Client: The target is a DUF4443 domain-containing protein from Thermoplasmata. The site mixes greasy and aromatic side chains with polar groups and exposed backbone, so how does a nanobody cover the former without stranding the latter away from water?

The target sequence is: MLILDRDVLPTNSSYTDADVAYVLIYLNSRSHVSRSELSNYLCIGEGSFRGLLSIMVDAGLVGIHRKGIYMMENGRKMYLKMGIRPVDIDIGFTLGTYNQGIKVFAAAGKIGDGMEQVKVSTAYGGVGCTTWVMKNDQIHMPPHWEFSRSNVDASEKIMDEADMHNGDVFLMCGAESPRAARVAAMMVALDLVG

The starting nanobody is: QVQLQESGGGLVQAGGSLRLSCAASGNTSRIYIMGWYRQAPGKEREFVAAISRDGDTDYADSVKGRFTISRDNAKNTVYLQMNSLKPEDTAVYYCASLINGYWGQGTQVTVSS

Backbone model:
């Protein structure tokens, strides 16, 4: 589910498919949003955001109106198909100075030993990735570690704040900046959705 | 930055034992889970064993009862005691910090019949 293939982006591009996903998520609960509000939300410069916006408009995901940028039908379809929800929680399993949690709906069947998620995170500026899977009403870590047994408080927070159901995945990526953490976590999620 | 250094590999007869060590150095404050993977020629890398900072352990079915993982938190070192070795255990064994993505260079274990 990638629009901005890394191989076709300008070498000095400051945006990725993570930014496409965050725009759609941000617009889901809003009717129209100004260009400056979105560029500030993504933490990218206005010039880079204009490039991203042009691509998203050409792909039919968003539109531009006097009132601002809004999500179009194809954008909403992509948003629903992603099944991705960022979740800001503090559970003490920090891998970097900044950390970003993210829920991926019904993706547990795609999780092997968790190391692919770590690899994708580091490719996009992360410093690791913790993968949790909801199975048998408990939180597990790959390959078959029952995390809930020894980590009750963290497990309860994940279940409650991410609204976890059996089959769901929760990811947390760390990084040295808030943007790097957000990008790494979303890129791992998008890789899972695939 | 963290470096992982394996030791203890070698050649052993079937039924014998080996003990692998993995020492972590650098900024180890955020290493929560360490473990071992192995890869035989022409096969995929497979999970062997892992241990958390709290001492919880996990094992692949193929090694349960024969291998024991342990750790010394003061030394930031993890051990894999491998008993009753079989030719099928022949592989390169890699130490890893499972959620951080640090890997050692690997150590060869060869079990001859």
């Amino acid at each position: 589910m990638l629009i901005l293939d890394r191989d076709v982006l300008p070498t000095n591009s400051s945006y990725t498919d993570a930014d496409v996903a965050y725009v759609l998520i941000y617009l889901n609960s809003r009717s129209h949003v100004s260009r400056s509000e979105l560029s500030n939300y993504l933490c990218i410069g206005e010039g880079s955001f204009r490039g991203l916006l042009s691509i998203m408009v050409d792909a039919g995901l968003v539109g531009i109106h006097r009132k601002g940028i809004y999500m179009m039908e194809n954008g909403r379809k992509m948003y629903l198909k992603m099944g991705i929800r960022p979740v800001d929680i503090d559970i003490g399993f920090t891998l970097g100075t900044y950390n970003q949690g993210i829920k991926v709906f019904a993706a547990a069947g795609k999780i092997g030993d968790g190391m692919e998620q770590v690899k994708v995170s580091t490719a996009y500026g992360g410093v690791g990735c913790t993968t949790w899977v909801m199975k048998n009403d408990q939180i597990h870590m790959p390959p078959h570690w029952e995390f809930s047994r020894s980590n009750v408080d963290a497990s309860e927070k994940i279940m409650d704040e991410a609204d976890m159901h059996n089959g769901d995945v929760f990811l947390m990526c760390g990084a040295e900046s808030p943007r790097a953490a957000r990008v790494a976590a979303m890129m791992v999620a998008l890789d899972l959705v695939g | 930055q963290v470096q992982l250094q394996e030791s203890g590999g070698g050649l052993v007869q079937a039924g014998g034992s080996l003990r692998l060590s993995c020492a972590a150095s650098g900024n180890t404050s955020r290493i929560y889970i360490m473990g071992w993977y192995r890869q035989a020629p022409g096969k995929e890398r497979e999970f062997v064993a892992a241990i958390s900072r709290d001492g919880d352990t996990d094992y692949a079915d193929s090694v349960k009862g024969r291998f024991t993982i342990s750790r010394d938190n003061a030394k930031n070192t993890v051990y894999l005691q491998m008993n009753s070795l079989k030719p099928e255990d022949t592989a390169v064994y890699y130490c890893a910090s499972l959620i951080n993505g640090y890997w050692g260079q690997g150590t060869q274990v060869t079990v001859s019949s």

Consultant: We can weigh that change by change against the template, meaning the best design so far. All structures and binding effects here are computed estimates that only experiments could confirm. Numbering runs sequentially along each chain, not by an antibody scheme.

Client: Start in the binder's CDR3, with serine in place of Asn100.

Consultant: It ranks about level with the template, which stays. Both side chains only graze the target's Leu95, Val118, Val127 and Gly128, so the amide seems to contribute little.

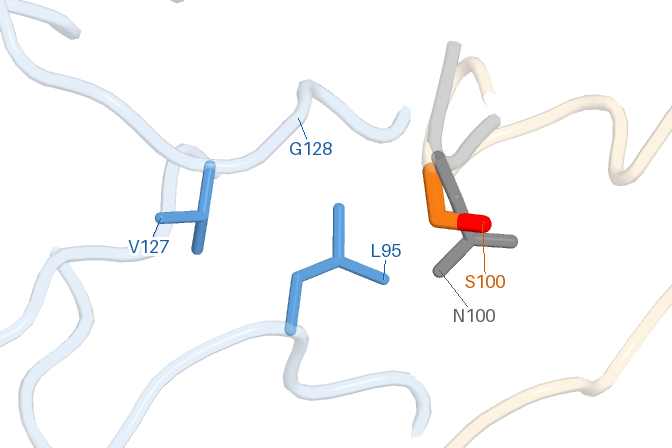
Serine in place of Asn100 near Leu95, Val127 and Gly128, with the old side chain gray, the new one orange and target residues blue. Only one of the repeated predictions is pictured each time, with dashes for its possible hydrogen bonds; the discussion ignores those that don't recur across predictions.

Client: And aspartate in place of Asn100?

Consultant: That ranks far lower, and the model finds no reliable pose. Aspartate is nearly asparagine's shape, so the likely trouble is charge: the nearby target leucine and valines offer nothing to replace the water around a carboxylate.

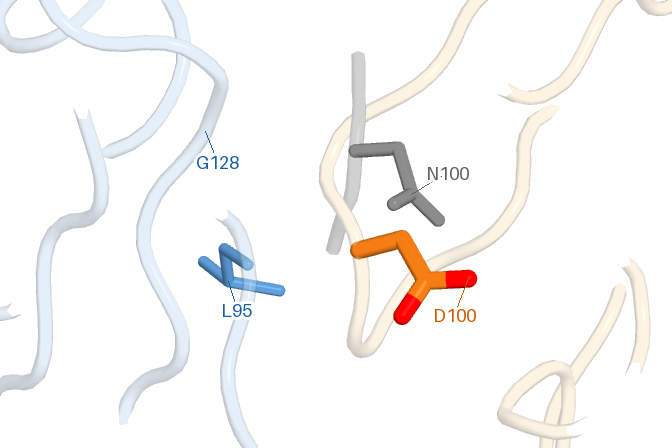
Aspartate in place of Asn100, with the target's Leu95 and Gly128.

Client: Next door, what about glutamate in place of Gly101?

Consultant: The design is much less likely to bind, by the model. Glycine just brushes the target's Val118, while the variant has no trustworthy placement. Crowding, charge or lost backbone flexibility could each be responsible.

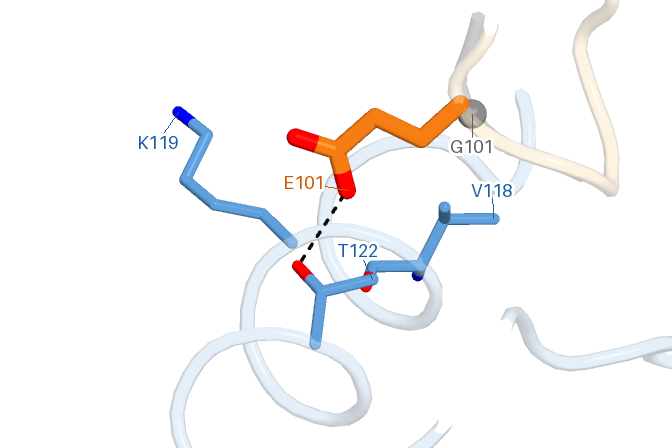
Glutamate in place of Gly101, with the target's Val118, Lys119 and Thr122.

Client: How does glutamine in place of Ile99, also in CDR3, fare?

Consultant: It ranks higher and becomes the template. Like isoleucine, glutamine lies against the target's Leu95 and Thr130 and forms a backbone-to-backbone hydrogen bond with Cys129. It adds a hydrogen bond to Thr130, so a slim side chain with a polar tip may suit this partly polar spot. Elsewhere, the binder's Tyr37 gains a hydrogen bond to Asp113, and its Tyr32 loses one to the Thr94 backbone.

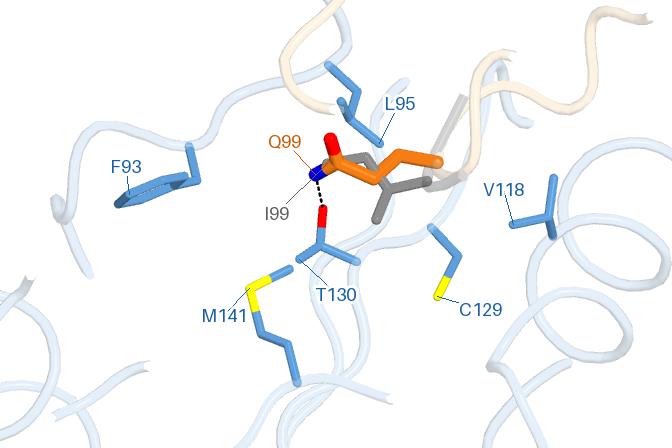
Glutamine in place of Ile99, among the target's Leu95, Cys129 and Thr130.

Client: In CDR1, what does methionine in place of Arg30 do?

Consultant: It is predicted to bind more weakly. Arginine rests on the target's Leu95 and Gly96 and forms a salt bridge with Glu176. Methionine lies against Thr94 and Leu95 but cannot pair with a charge. That loss is a plausible cause, though contacts also rearrange elsewhere.

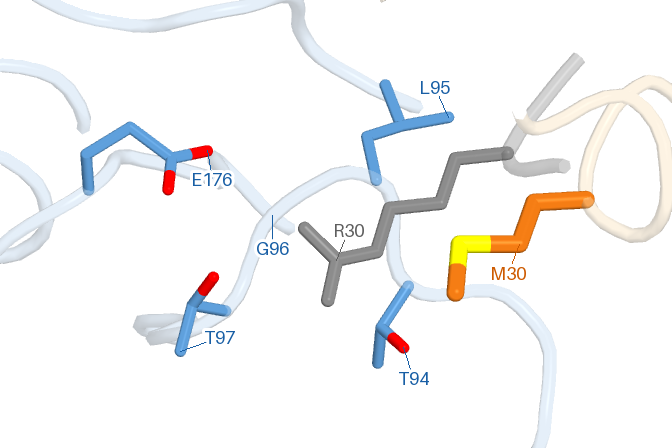
Methionine in place of Arg30, with the target's Thr94, Leu95, Gly96 and Glu176.

Client: Over in CDR2, asparagine in place of Asp58?

Consultant: The ranking hardly moves. Asparagine keeps aspartate's hydrogen bond to the backbone of the target's His144 and still leans on that residue, though no longer on Trp145. The negative charge looks dispensable.

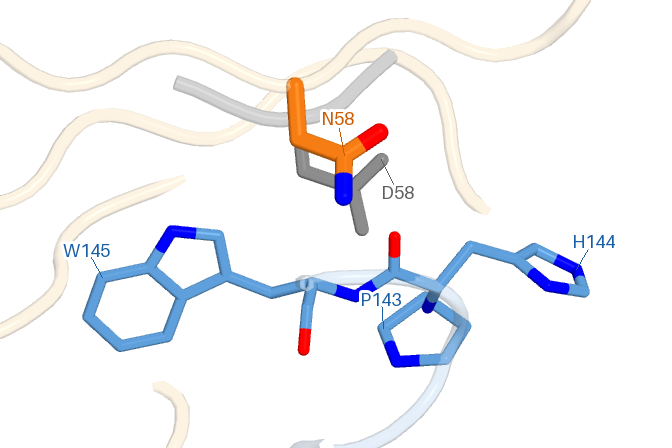
Asparagine in place of Asp58, beside the target's Pro143, His144 and Trp145.

Client: What about serine in place of Asp58?

Consultant: This also ranks alongside the template, so aspartate stays. Serine touches the target's Trp145 but gives up His144, hydrogen bond included. That bond seems optional, although in both variants the binder's Tyr32 regains its bond to the Thr94 backbone, which could compensate.

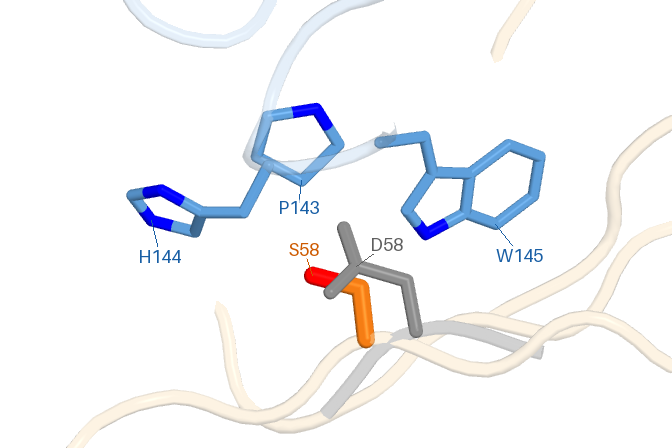
Serine in place of Asp58, with the target's Pro143, His144 and Trp145.

Client: Back in CDR3, suppose we put aspartate in place of Gln99.

Consultant: Predicted binding is far weaker, with no dependable pose to inspect. Glutamine fits against the target's Leu95 and Thr130, as uncharged isoleucine does. A short, charged side chain probably pays heavily for shedding water there.

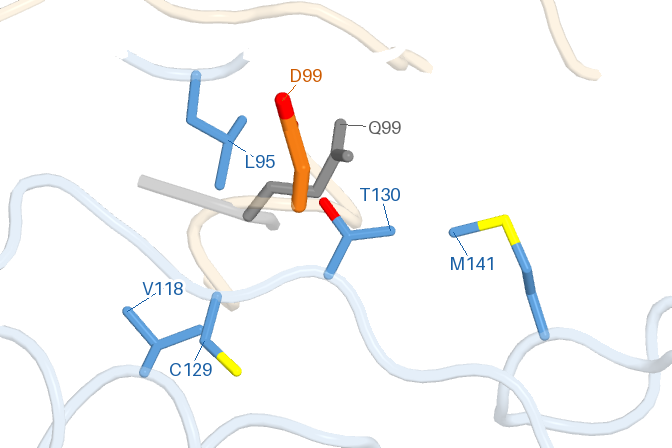
Aspartate in place of Gln99, with the target's Leu95, Cys129 and Thr130.

Client: And tyrosine in place of Ser52, in CDR2?

Consultant: It makes no real difference to the ranking, and serine is kept. Either residue lies against the target's Trp145. There is apparently room for a ring, but it finds no additional partner.

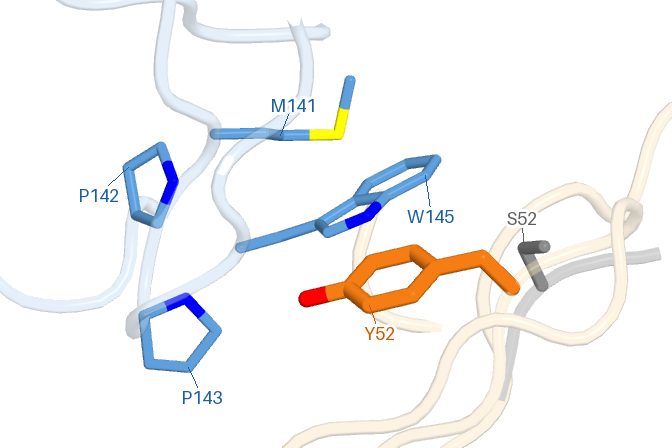
Tyrosine in place of Ser52, near the target's Pro143 and Trp145.

Client: How about tryptophan in place of Asn100?

Consultant: That one ranks lower. Asparagine lightly touches the target's Leu95, Val118, Thr122, Val127 and Gly128, whereas tryptophan settles against Leu95 alone. Taken with serine and aspartate, this suggests a position suited to something small and neutral.

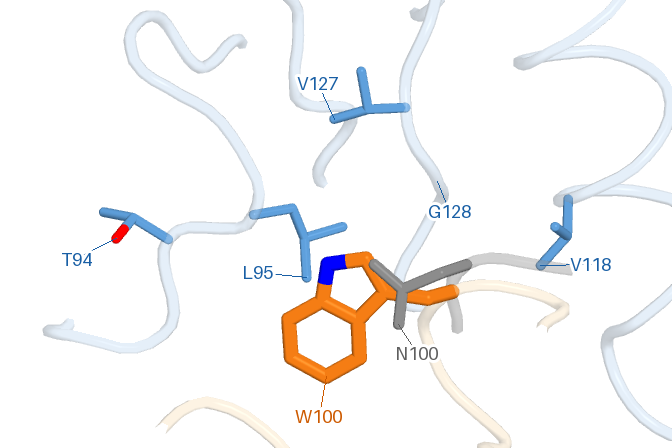
Tryptophan in place of Asn100, with the target's Leu95, Val118 and Val127.

Client: What happens with arginine in place of Tyr59, in CDR2?

Consultant: Predicted binding is essentially unchanged, and so is the template. Both residues scarcely reach the target's His144, so this position probably lies too far out to matter much.

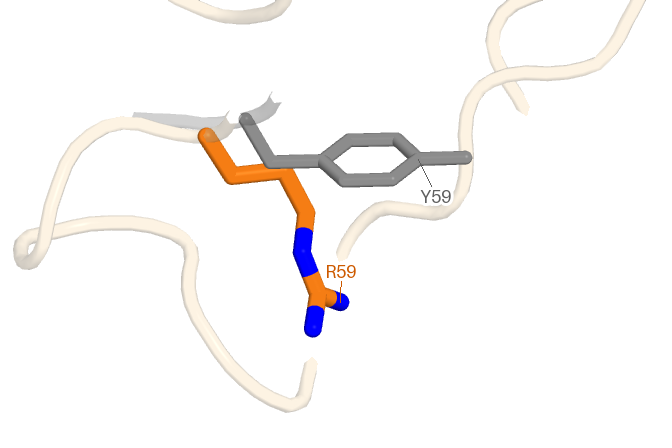
Arginine in place of Tyr59, with no target residue close enough to be drawn.

Client: Consider isoleucine in place of Ser97, in CDR3.

Consultant: By the model, it is less likely to bind. Serine skims the target's Met115, and isoleucine skims Leu95 instead. Meanwhile the binder's Gln99 comes off Leu95, and its Arg30 leaves Gly96 for Asp90, Gly92 and Thr94. The branched side chain may disturb neighboring contacts while adding little itself.

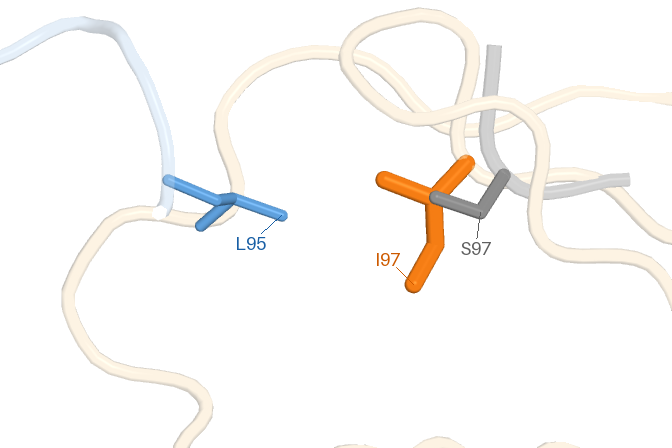
Isoleucine in place of Ser97, near the target's Leu95.

Client: In CDR1, what about phenylalanine in place of Tyr32?

Consultant: The model predicts tighter binding, and this is the new template, carrying Gln99 and Phe32. Tyrosine here rests on the target's Phe93, while phenylalanine reaches Leu95 as well. Removing the hydroxyl probably lets the ring sit more comfortably on this greasy patch. The binder's Arg30 also gains hydrogen bonds to Thr94, though its Asp58 loses the one to the His144 backbone.

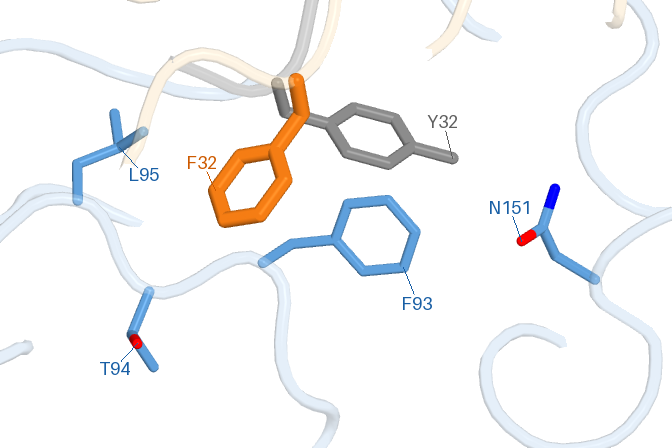
Phenylalanine in place of Tyr32, with the target's Phe93, Thr94 and Leu95.

Client: And valine in place of Gly101?

Consultant: It ranks far below the template. Glycine only brushes the target's Met115 and Val118, whereas valine presses on both and on Gly114, so more contact is no guarantee of a better fit. Since glutamate also fares badly, the position probably needs glycine's small size or flexibility, regardless of charge.

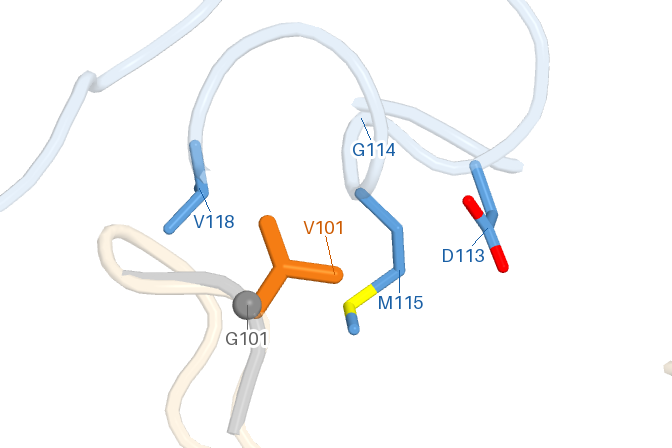
Valine in place of Gly101 by the target's Gly114, Met115 and Val118, with the old binder laid onto the new pose.

Client: What does phenylalanine in place of Gln99 give?

Consultant: A design predicted to bind much more weakly. The backbone bond to the target's Cys129 survives and the ring meets Thr130 and Met141, but the Leu95 contact and the hydrogen bond to Thr130 disappear. Isoleucine also lacks that bond, so the ring's bulk and shape seem the likelier problem.

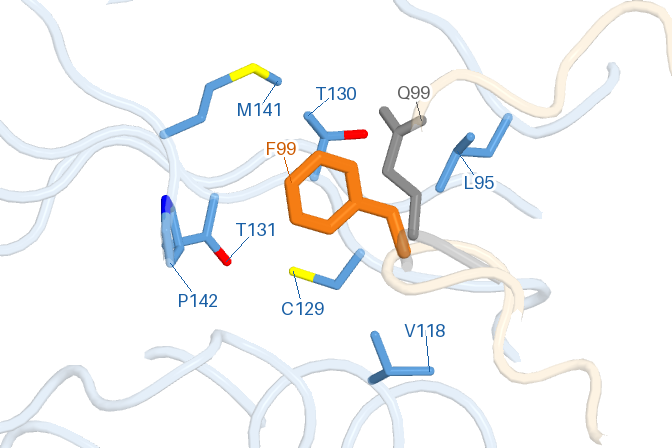
Phenylalanine in place of Gln99, with the target's Leu95, Cys129, Thr130 and Met141.

Client: How does phenylalanine in place of Ile33, in CDR1, compare?

Consultant: It ranks higher and is carried into the template. Isoleucine touches the target's Met141 and Trp145, and phenylalanine adds Phe93 and Phe147, plausibly filling out an aromatic cluster. The binder's Leu98 now meets Gly114 and Met115, and its Gln99 reaches Met141. Gln99 also loses its hydrogen bond to Thr130, so that bond appears not to be essential.

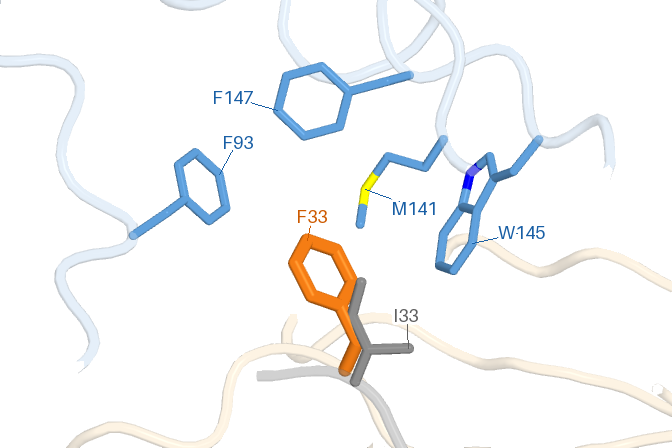
Phenylalanine in place of Ile33, among the target's Phe93, Met141, Trp145 and Phe147.

Client: And arginine in place of Asp56, in CDR2?

Consultant: Binding is predicted to weaken. Aspartate nestles against the target's Trp145 and Ser150 and hydrogen-bonds to both. Arginine instead bonds to Asn151 and the Ser150 backbone, and the pose shifts: the binder's Arg30 loses hydrogen bonds to Thr94 and Gly96, and its Phe32 leaves Leu95. The long, positive side chain seems to fit only at the expense of CDR1.

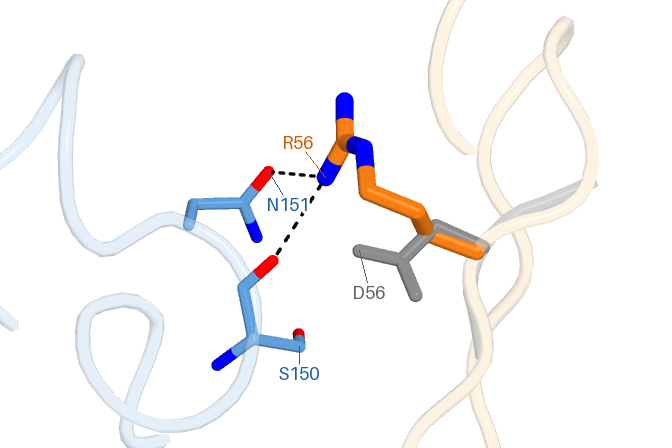
Arginine in place of Asp56 near the target's Ser150 and Asn151, with the old binder laid onto the new pose.

Client: Which design comes out best overall?

Consultant: The one with glutamine in place of Ile99, phenylalanine in place of Tyr32 and phenylalanine in place of Ile33. It ranks far higher than the start, and its interface is predicted with confidence.

Its sequence is: QVQLQESGGGLVQAGGSLRLSCAASGNTSRIFFMGWYRQAPGKEREFVAAISRDGDTDYADSVKGRFTISRDNAKNTVYLQMNSLKPEDTAVYYCASLQNGYWGQGTQVTVSS

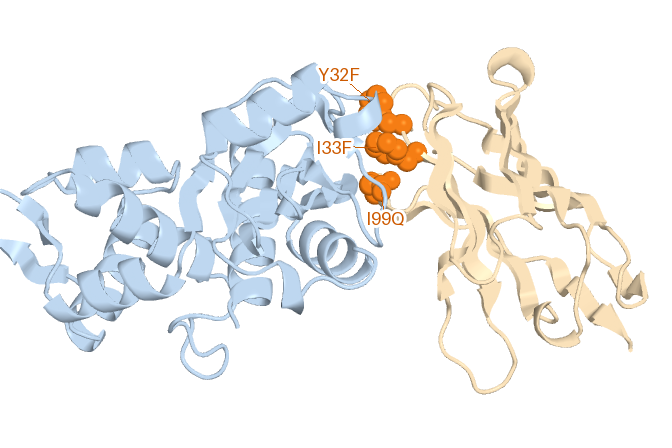
The whole final complex, with the target pale blue, the binder pale orange and the side chains that differ from the start as orange spheres.

Client: So what does this target want from a binder?

Consultant: The predictions favor nonpolar rings in CDR1, with Phe32 on the target's Phe93 and Leu95, and Phe33 among Phe93, Met141, Trp145 and Phe147. Binder position 99 pairs its backbone with the target's Cys129 and does best with a slim, neutral glutamine across Leu95, Thr130 and Met141. Polar anchors flank this core: the binder's Arg30 bonds to Thr94 and Gly96, and its Asp56 to Trp145 and Ser150. The binder's Leu98 and Trp103 cover Met115, and its Phe47 covers Pro143, though no trial changes those.

Binder positions 52, 58 and 59 tolerate the changes tried, without gain. The predictions argue against negative charge at 99 through 101, large rings at 99 or 100, methionine at 30, isoleucine at 97 and arginine at 56. They favor keeping glycine at 101 and a small, neutral residue at 100, and spending extra bulk where the target's aromatic cluster can receive it.